User: A proline in one of the target's helices is the most distinctive residue of this site on the STAS/SEC14 domain-containing protein from Arthrobacter. How does a 64-residue minibinder sit against it?

Target: MAIVTMTETGNVPEPSYEGITRIVLPAGATITGDMATAASAAVIKAADGGRRPLMLVISGVSSITREARTVYGGATVSTAIAVVGASPVDRVIGNFLLGGAAPACPNQFFCSEADALAWLERYLDEQ

Starting binder: MSFLDEVKKYPNPSQLIKALEKNDKLYEKGPYMSPEERKLFYEVSEEIIKLNKEYKREKKKLAQ

Predicted structure:
Amino acid sequence: MAIVTMTETGNVPEPSYEGITRIVLPAGATITGDMATAASAAVIKAADGGRRPLMLVISGVSSITREARTVYGGATVSTAIAVVGASPVDRVIGNFLLGGAAPACPNQFFCSEADALAWLERYLDEQ
Amino acid sequence: MSFLDEVKKYPNPSQLIKALEKNDKLYEKGPYMSPEERKLFYEVSEEIIKLNKEYKREKKKLAQ
Repeated sequence: MAIVTMTETGNVPEPSYEGITRIVLPAGATITGDMATAASAAVIKAADGGRRPLMLVISGVSSITREARTVYGGATVSTAIAVVGASPVDRVIGNFLLGGAAPACPNQFFCSEADALAWLERYLDEQ
Repeated sequence: MSFLDEVKKYPNPSQLIKALEKNDKLYEKGPYMSPEERKLFYEVSEEIIKLNKEYKREKKKLAQ
């Protein structure tokens, strides 16, 4: 289960995050099968039987295992997936993770959360 | 920031750029990747990750 709510501050959430599932993977880590399973479960739970746009933040993740790509299933409940990272390797890691699940939705890589949010807003109401 | 600008900061960026382009072209095929292409996609991805870790290690040594 994801331990992160849509907002951590208790303040008014950033308006562009409403309706969007946001998953952050730890910087410096290897994305393992356990981590991919947990991320998948969190995305599926947040969708609550429906579909929502997903922001997947992987900035600074060091690597990913073959098992992680095999077990990731969150793409099936996403209307679109924005992968956010800081480097070309972050893009490769994101593609590696999503390539194993053959996603049925648009996906795109971004270097900033702001650009990703703007892009994801297009998919909030597209059913 | 463009990926090309970031990659150009690395020594020998031509090799990394070619690998990144190959990885992207394979990923673009999505469900239409053959088993051989999917295996190659994973191998190229792992090679890129390894090269970047080695490069970052070397870059950190030079910055000291």

Reply: That proline, P88, is surrounded by the binder's F3, E6, V7 and L20. The binder's D24 forms a salt bridge with the target's R91, and its third helix lies across the target's V89, V92, I93 and F96. All structures and outcomes here come from computer prediction, with nothing measured at the bench.

User: What does the replacement K56->I, in the binder's third helix, do?

Reply: Predicted binding is stronger. Lysine has no lasting contact with the target, whereas isoleucine rests against the target's S62. A compact, branched side chain probably settles against this loop more readily than a flexible, charged one. The binder's N52 also gains a hydrogen bond to the target's V61 backbone. This design becomes the running best.

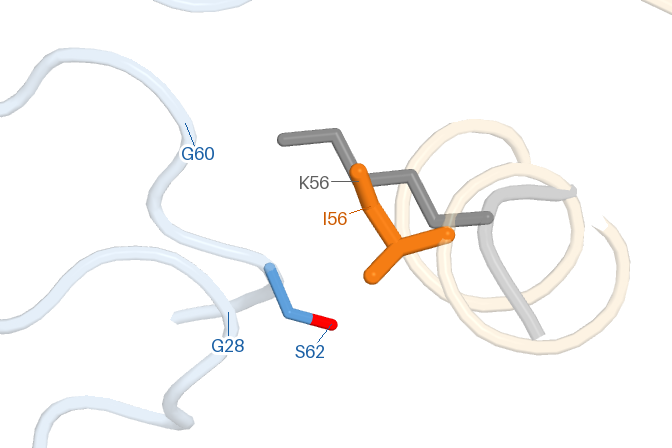
K56->I near the target's G28, G60 and S62, with the old binder overlaid on the new pose (old side chain gray, new orange, target residues blue). Dashes in these pictures mark polar contacts in a single prediction; the discussion ignores those that don't recur across predictions.

User: And N52->D, one turn earlier?

Reply: It is far inferior by the score and is dropped. Asparagine hydrogen-bonds to the backbone of the target's V61 and S62, while aspartate keeps only the contact with the target's V89. Although similar in shape, aspartate lacks the amide's hydrogen-bond donor, and its charge is likely costly in this spot.

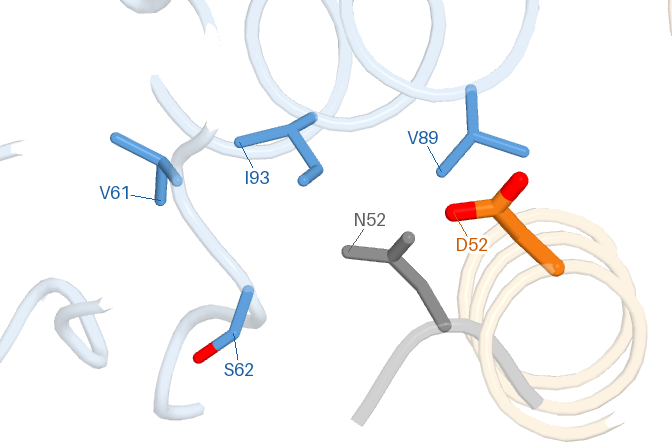
N52->D with the target's V61, S62, V89 and I93.

User: How does E6->L + L20->K + Y42->V + E46->V fare?

Reply: It underperforms badly in silico, with no reliable placement on the target, so the running best stands. Beforehand, L20 touches the target's P88, Y42 lies against its R69 and F96, and E46 pairs with its R66. Valines could lose reach and polar bonds, and lysine brings charge to a nonpolar contact, but the blame cannot be assigned.

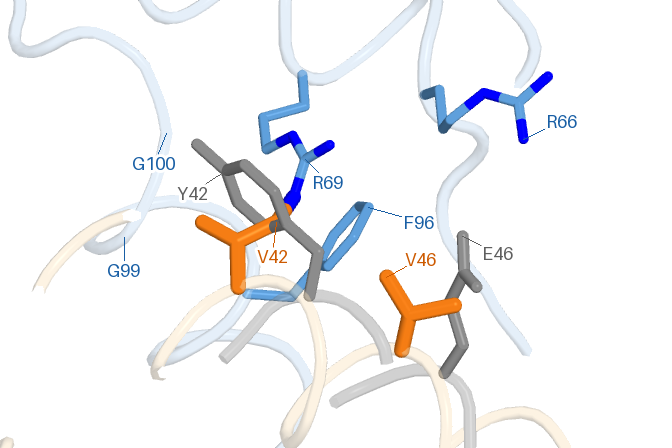
Y42->V and E46->V with the target's R66, R69 and F96.

User: What about L20->F + N23->D + E46->K + I49->V?

Reply: This set is predicted to be severely damaging and is discarded. No trustworthy pose emerges. Lysine puts a positive charge where E46 pairs with the target's R66, and valine shortens a side chain that covers the target's S63, I93 and F96. Either could hurt, as could the second-helix replacements facing the target's P88 and V92.

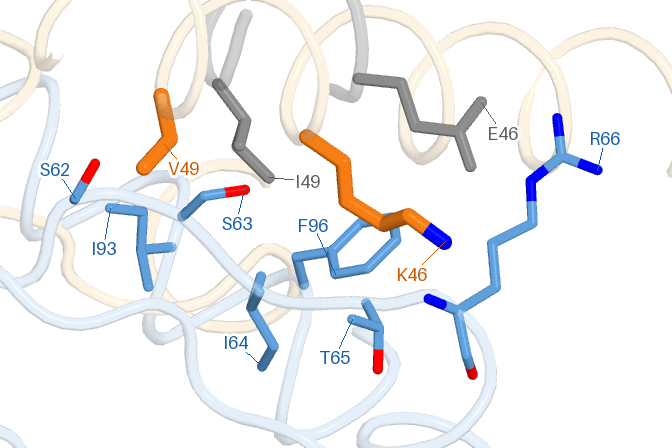
I49->V and E46->K laid onto the earlier pose, near the target's S63, R66, I93 and F96.

User: What happens with N12->Y, in the loop after the first helix?

Reply: The design outperforms the running best in silico and takes its place. Asparagine makes no consistent contact, but tyrosine reaches the target's P88 and V89. Aromatic rings pack well against proline, which plausibly explains the gain. The binder's neighboring Y10 also moves its contact from the target's V89 to S87 and P88.

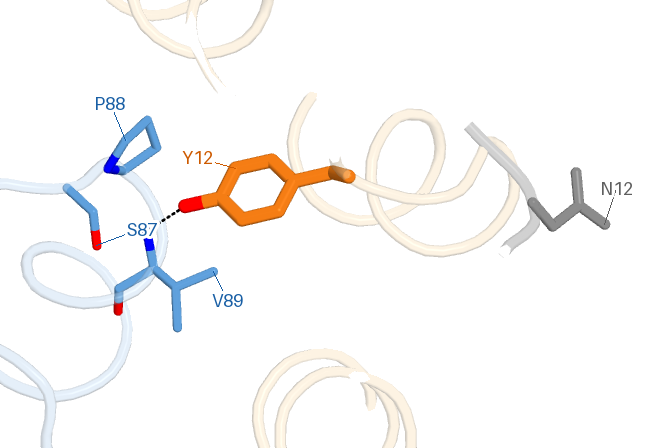
N12->Y by the target's S87, P88 and V89, with the old binder overlaid on the new pose.

User: And E6->L + K60->R?

Reply: The pair is predicted to be advantageous, and both are carried forward. Glutamate only grazes the target's P88, while leucine packs against it. At the far end, lysine brushes the target's G28 and arginine has no stable contact in this model. The contacts point toward position 6, though this design does not separate the two.

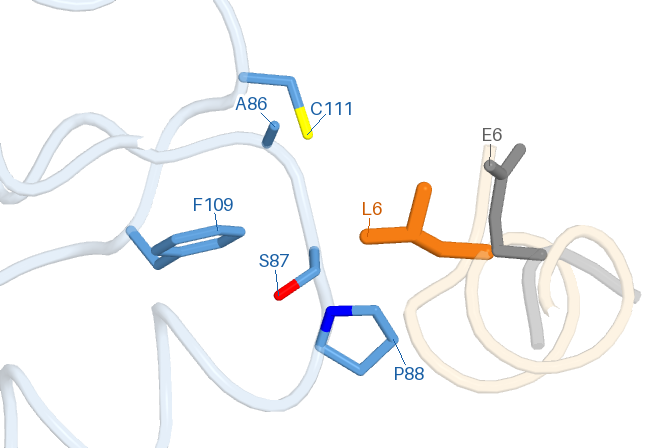
E6->L with the target's A86, S87 and P88.

User: What comes of N23->H + K50->E?

Reply: The score is essentially unchanged, and neither is kept. In the second helix, histidine rests on the target's V92, which asparagine only skims. Position 50 stays clear of the target with either charge. The added ring contact brings no evident benefit in this pairing.

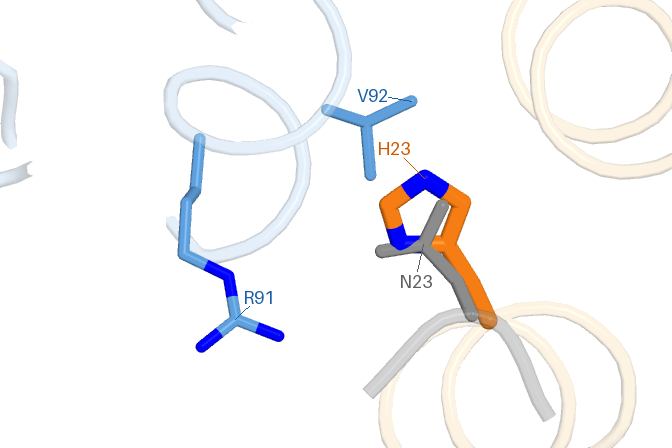
N23->H with the target's R91 and V92.

User: How about Y12->W + N23->L + R38->W + I48->M?

Reply: Predicted binding is much weaker, without a dependable pose, and the design is set aside. Y12 on the target's P88 and V89, and I48 on its V92, are established contacts, whereas N23 and R38 hardly reach it. A bulkier ring or a more flexible methionine might spoil the fit, but none of the four is isolated.

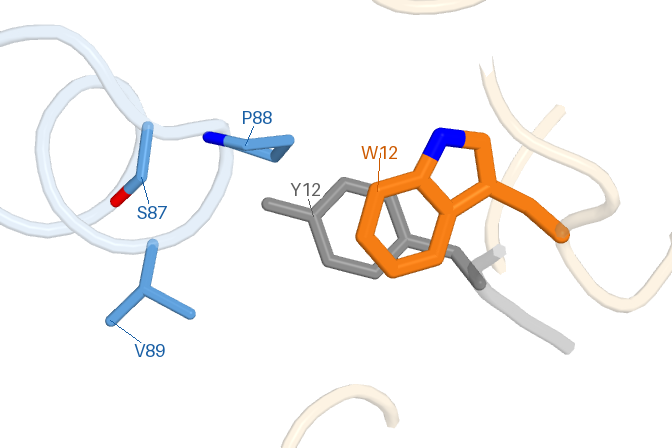
Y12->W with the target's S87, P88 and V89.

User: What does D24->E do by itself?

Reply: It is inferior by the score, so aspartate stays for now. Both acids form the salt bridge with the target's R91. Elsewhere, the binder's Y10 loses its hydrogen bond to the target's A86 backbone, and the binder's Y27 leaves the target's N95. The longer side chain may nudge its neighbors in this background.

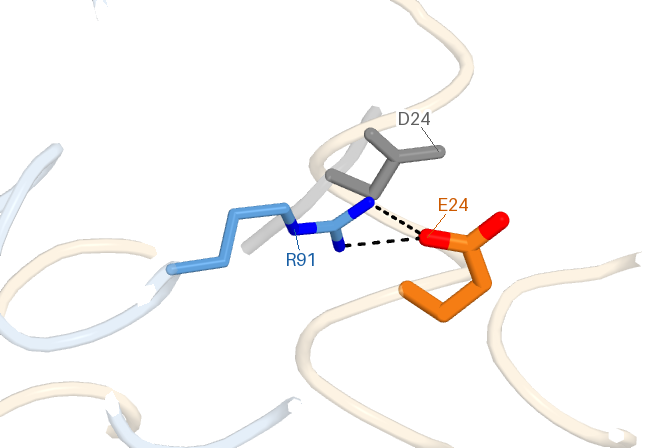
D24->E with the target's R91.

User: And Y10->V + Y27->W + M33->V + F41->Q?

Reply: Predicted binding is far weaker, and all four are dropped. Valine gives up Y10's hold on the target's A86 and S87 and scarcely reaches P88. Tryptophan keeps Y27's contact with the target's N95 but loses R91, and glutamine loses F41's contact with N95. Position 33 stays off the interface. Reduced aromatic packing is a plausible shared cause.

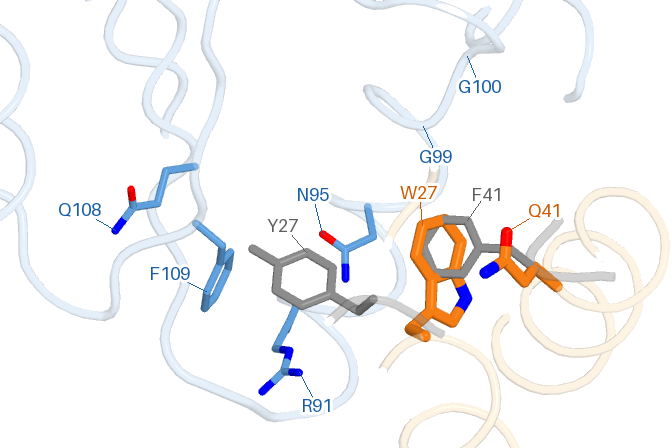
Y27->W and F41->Q with the target's R91, N95 and G99.

User: What is the result of F3->W + Y12->A + D24->T + I49->Y?

Reply: It underperforms heavily in silico, yields no credible pose and is not retained. Alanine removes the ring covering the target's P88 and V89, and threonine removes the charge that pairs with its R91. Larger rings could also crowd position 3, at the target's P88, and position 49, at its I64 and F96. Any of these might contribute.

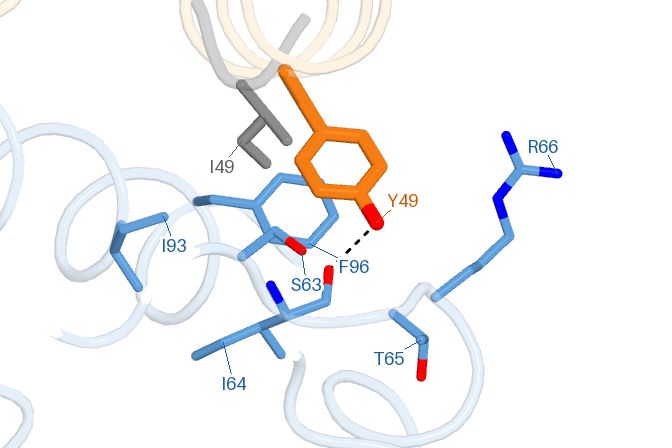
I49->Y with the target's I64, I93 and F96.

User: How does L16->N + N23->H + D24->E + F41->Y compare?

Reply: It is superior by the score and becomes the running best. H23 packs against the target's V92, E24 keeps the bridge to its R91, Y41 loosens the contact with its N95, and position 16 remains out of contact. The binder's S45 and I49 gain packing on the target's F96 and I93, respectively. Since E24 alone underperforms and H23 is neutral alongside E50, context seems to matter, and the contacts single out no cause.

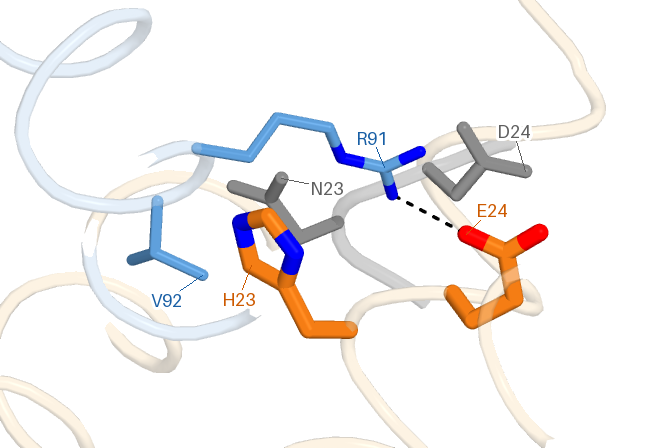
N23->H and D24->E with the target's R91 and V92.

User: What about F3->Q, in the first helix?

Reply: The replacement is predicted to be highly damaging, so phenylalanine stays. Glutamine still touches the target's P88 and R91, and even hydrogen-bonds to the P88 backbone. However, the binder's E24 and Y27 both lose their grip on R91. The ring probably helps hold that arginine in place, a role the new hydrogen bond does not fill.

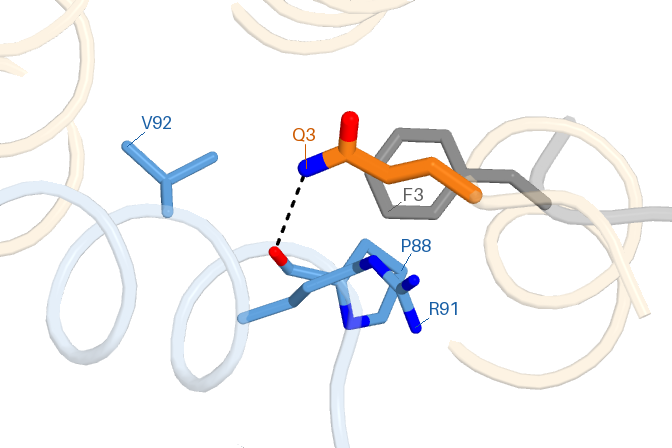
F3->Q with the target's P88, R91 and V92.

User: And V7->P + E24->L?

Reply: This design is far inferior by the score and is abandoned. The binder shifts on the target. Proline loses valine's contact with the target's P88 and may distort the first helix, while leucine cannot form the salt bridge with the target's R91. New contacts with the target's N95 do not compensate, and either replacement could be responsible.

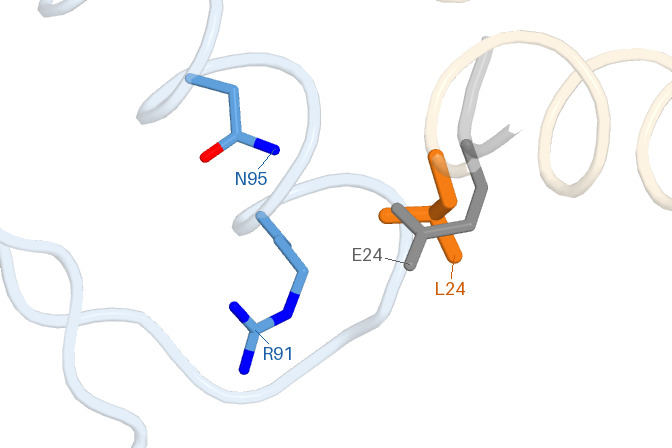
E24->L by the target's R91 and N95, with the old binder overlaid on the new pose.

User: What happens with Y12->F + Y41->Q?

Reply: Predicted binding is much weaker, no pose is reliable, and both tyrosines stay. Phenylalanine removes only the hydroxyl from the ring on the target's P88 and V89, and Y41 merely brushes the target's N95, so the contacts explain little. Q41 also appears in an earlier weak design, which hints at a need for a ring there without establishing it.

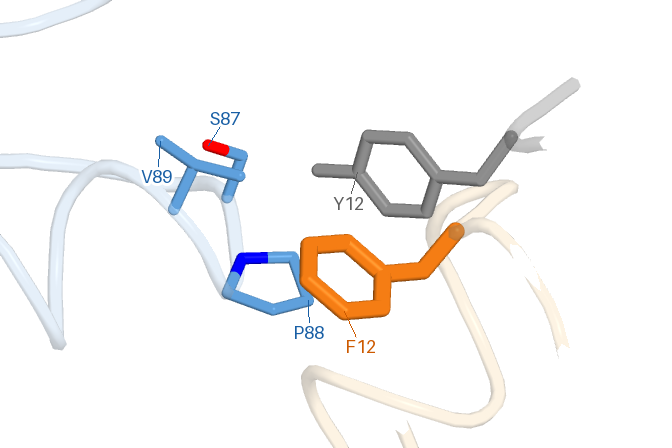
Y12->F with the target's S87, P88 and V89.

User: How does L6->K fare?

Reply: It is predicted to be tolerated, with about the same score, and leucine is retained. Lysine still packs on the target's P88, presumably through its hydrocarbon stem, and adds a hydrogen bond to the target's A86 backbone. The binder's L20 loses its P88 contact. Position 6 apparently need not be strictly hydrophobic.

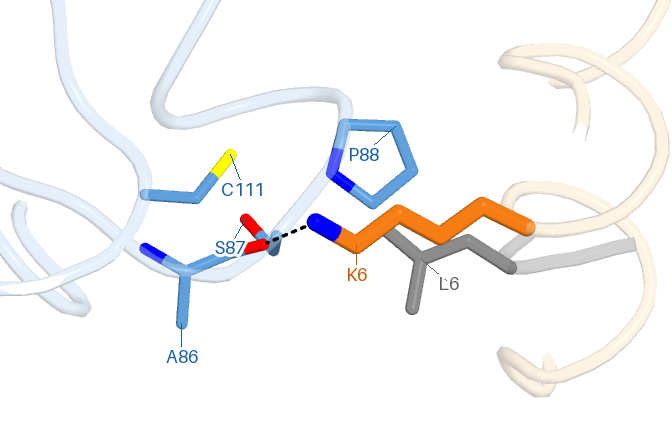
L6->K with the target's A86, S87 and P88.

User: What does I48->E do?

Reply: It underperforms drastically in silico and is not adopted. Isoleucine packs against the target's V92, and with glutamate the binder has no convincing placement. Burying a carboxylate against a nonpolar valine, with no partner for its charge, is the likely problem.

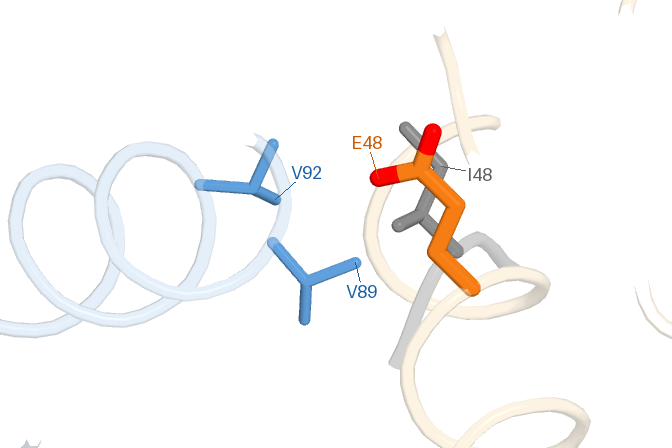
I48->E laid onto the earlier pose, near the target's V89 and V92.

User: And R60->K?

Reply: Predicted binding is about level, so arginine stays. In the running best, R60 now touches the target's G28 and hydrogen-bonds to its backbone. Lysine preserves that bond, suggesting that either long, basic side chain can serve.

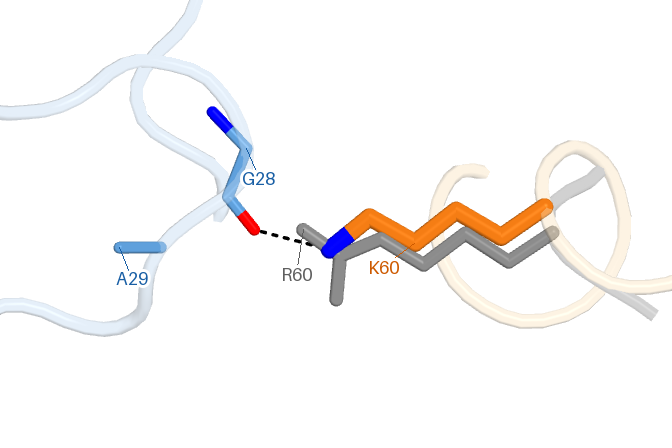
R60->K with the target's G28 and A29.

User: Which design is best overall, and what does this target want from a binder?

Reply: The best carries E6->L + N12->Y + L16->N + N23->H + D24->E + F41->Y + K56->I + K60->R. It is far superior to the start by the score, and its interface is predicted with confidence.

Final binder: MSFLDLVKKYPYPSQNIKALEKHEKLYEKGPYMSPEERKLYYEVSEEIIKLNKEYIREKRKLAQ

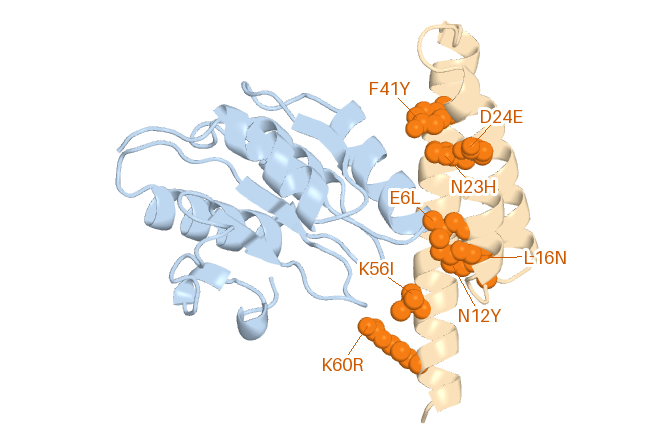
The final complex, with the target pale blue, the binder pale orange and the side chains that differ from the start as orange spheres.

The predictions favor enclosing the target's P88 with the binder's aromatic F3, Y10 and Y12, supported by nonpolar V7 and L20. They favor an acid at binder position 24 for the target's R91, flanked by F3 and Y27, with the preferred acid depending on context.

Along the binder's third helix, they favor hydrophobic I48 and I49 against the target's V92, I93 and F96, with Y42 also covering F96. The target's loop around S62 suits an amide at binder position 52 and isoleucine at 56. Positions 6 and 60 both accept lysine.

The clearest things to avoid are a negative charge at 48 or 52 and glutamine in place of the ring at 3. Removing the acid at 24 or the rings at 10, 12 and 41 also looks risky, though that evidence comes only from combined replacements.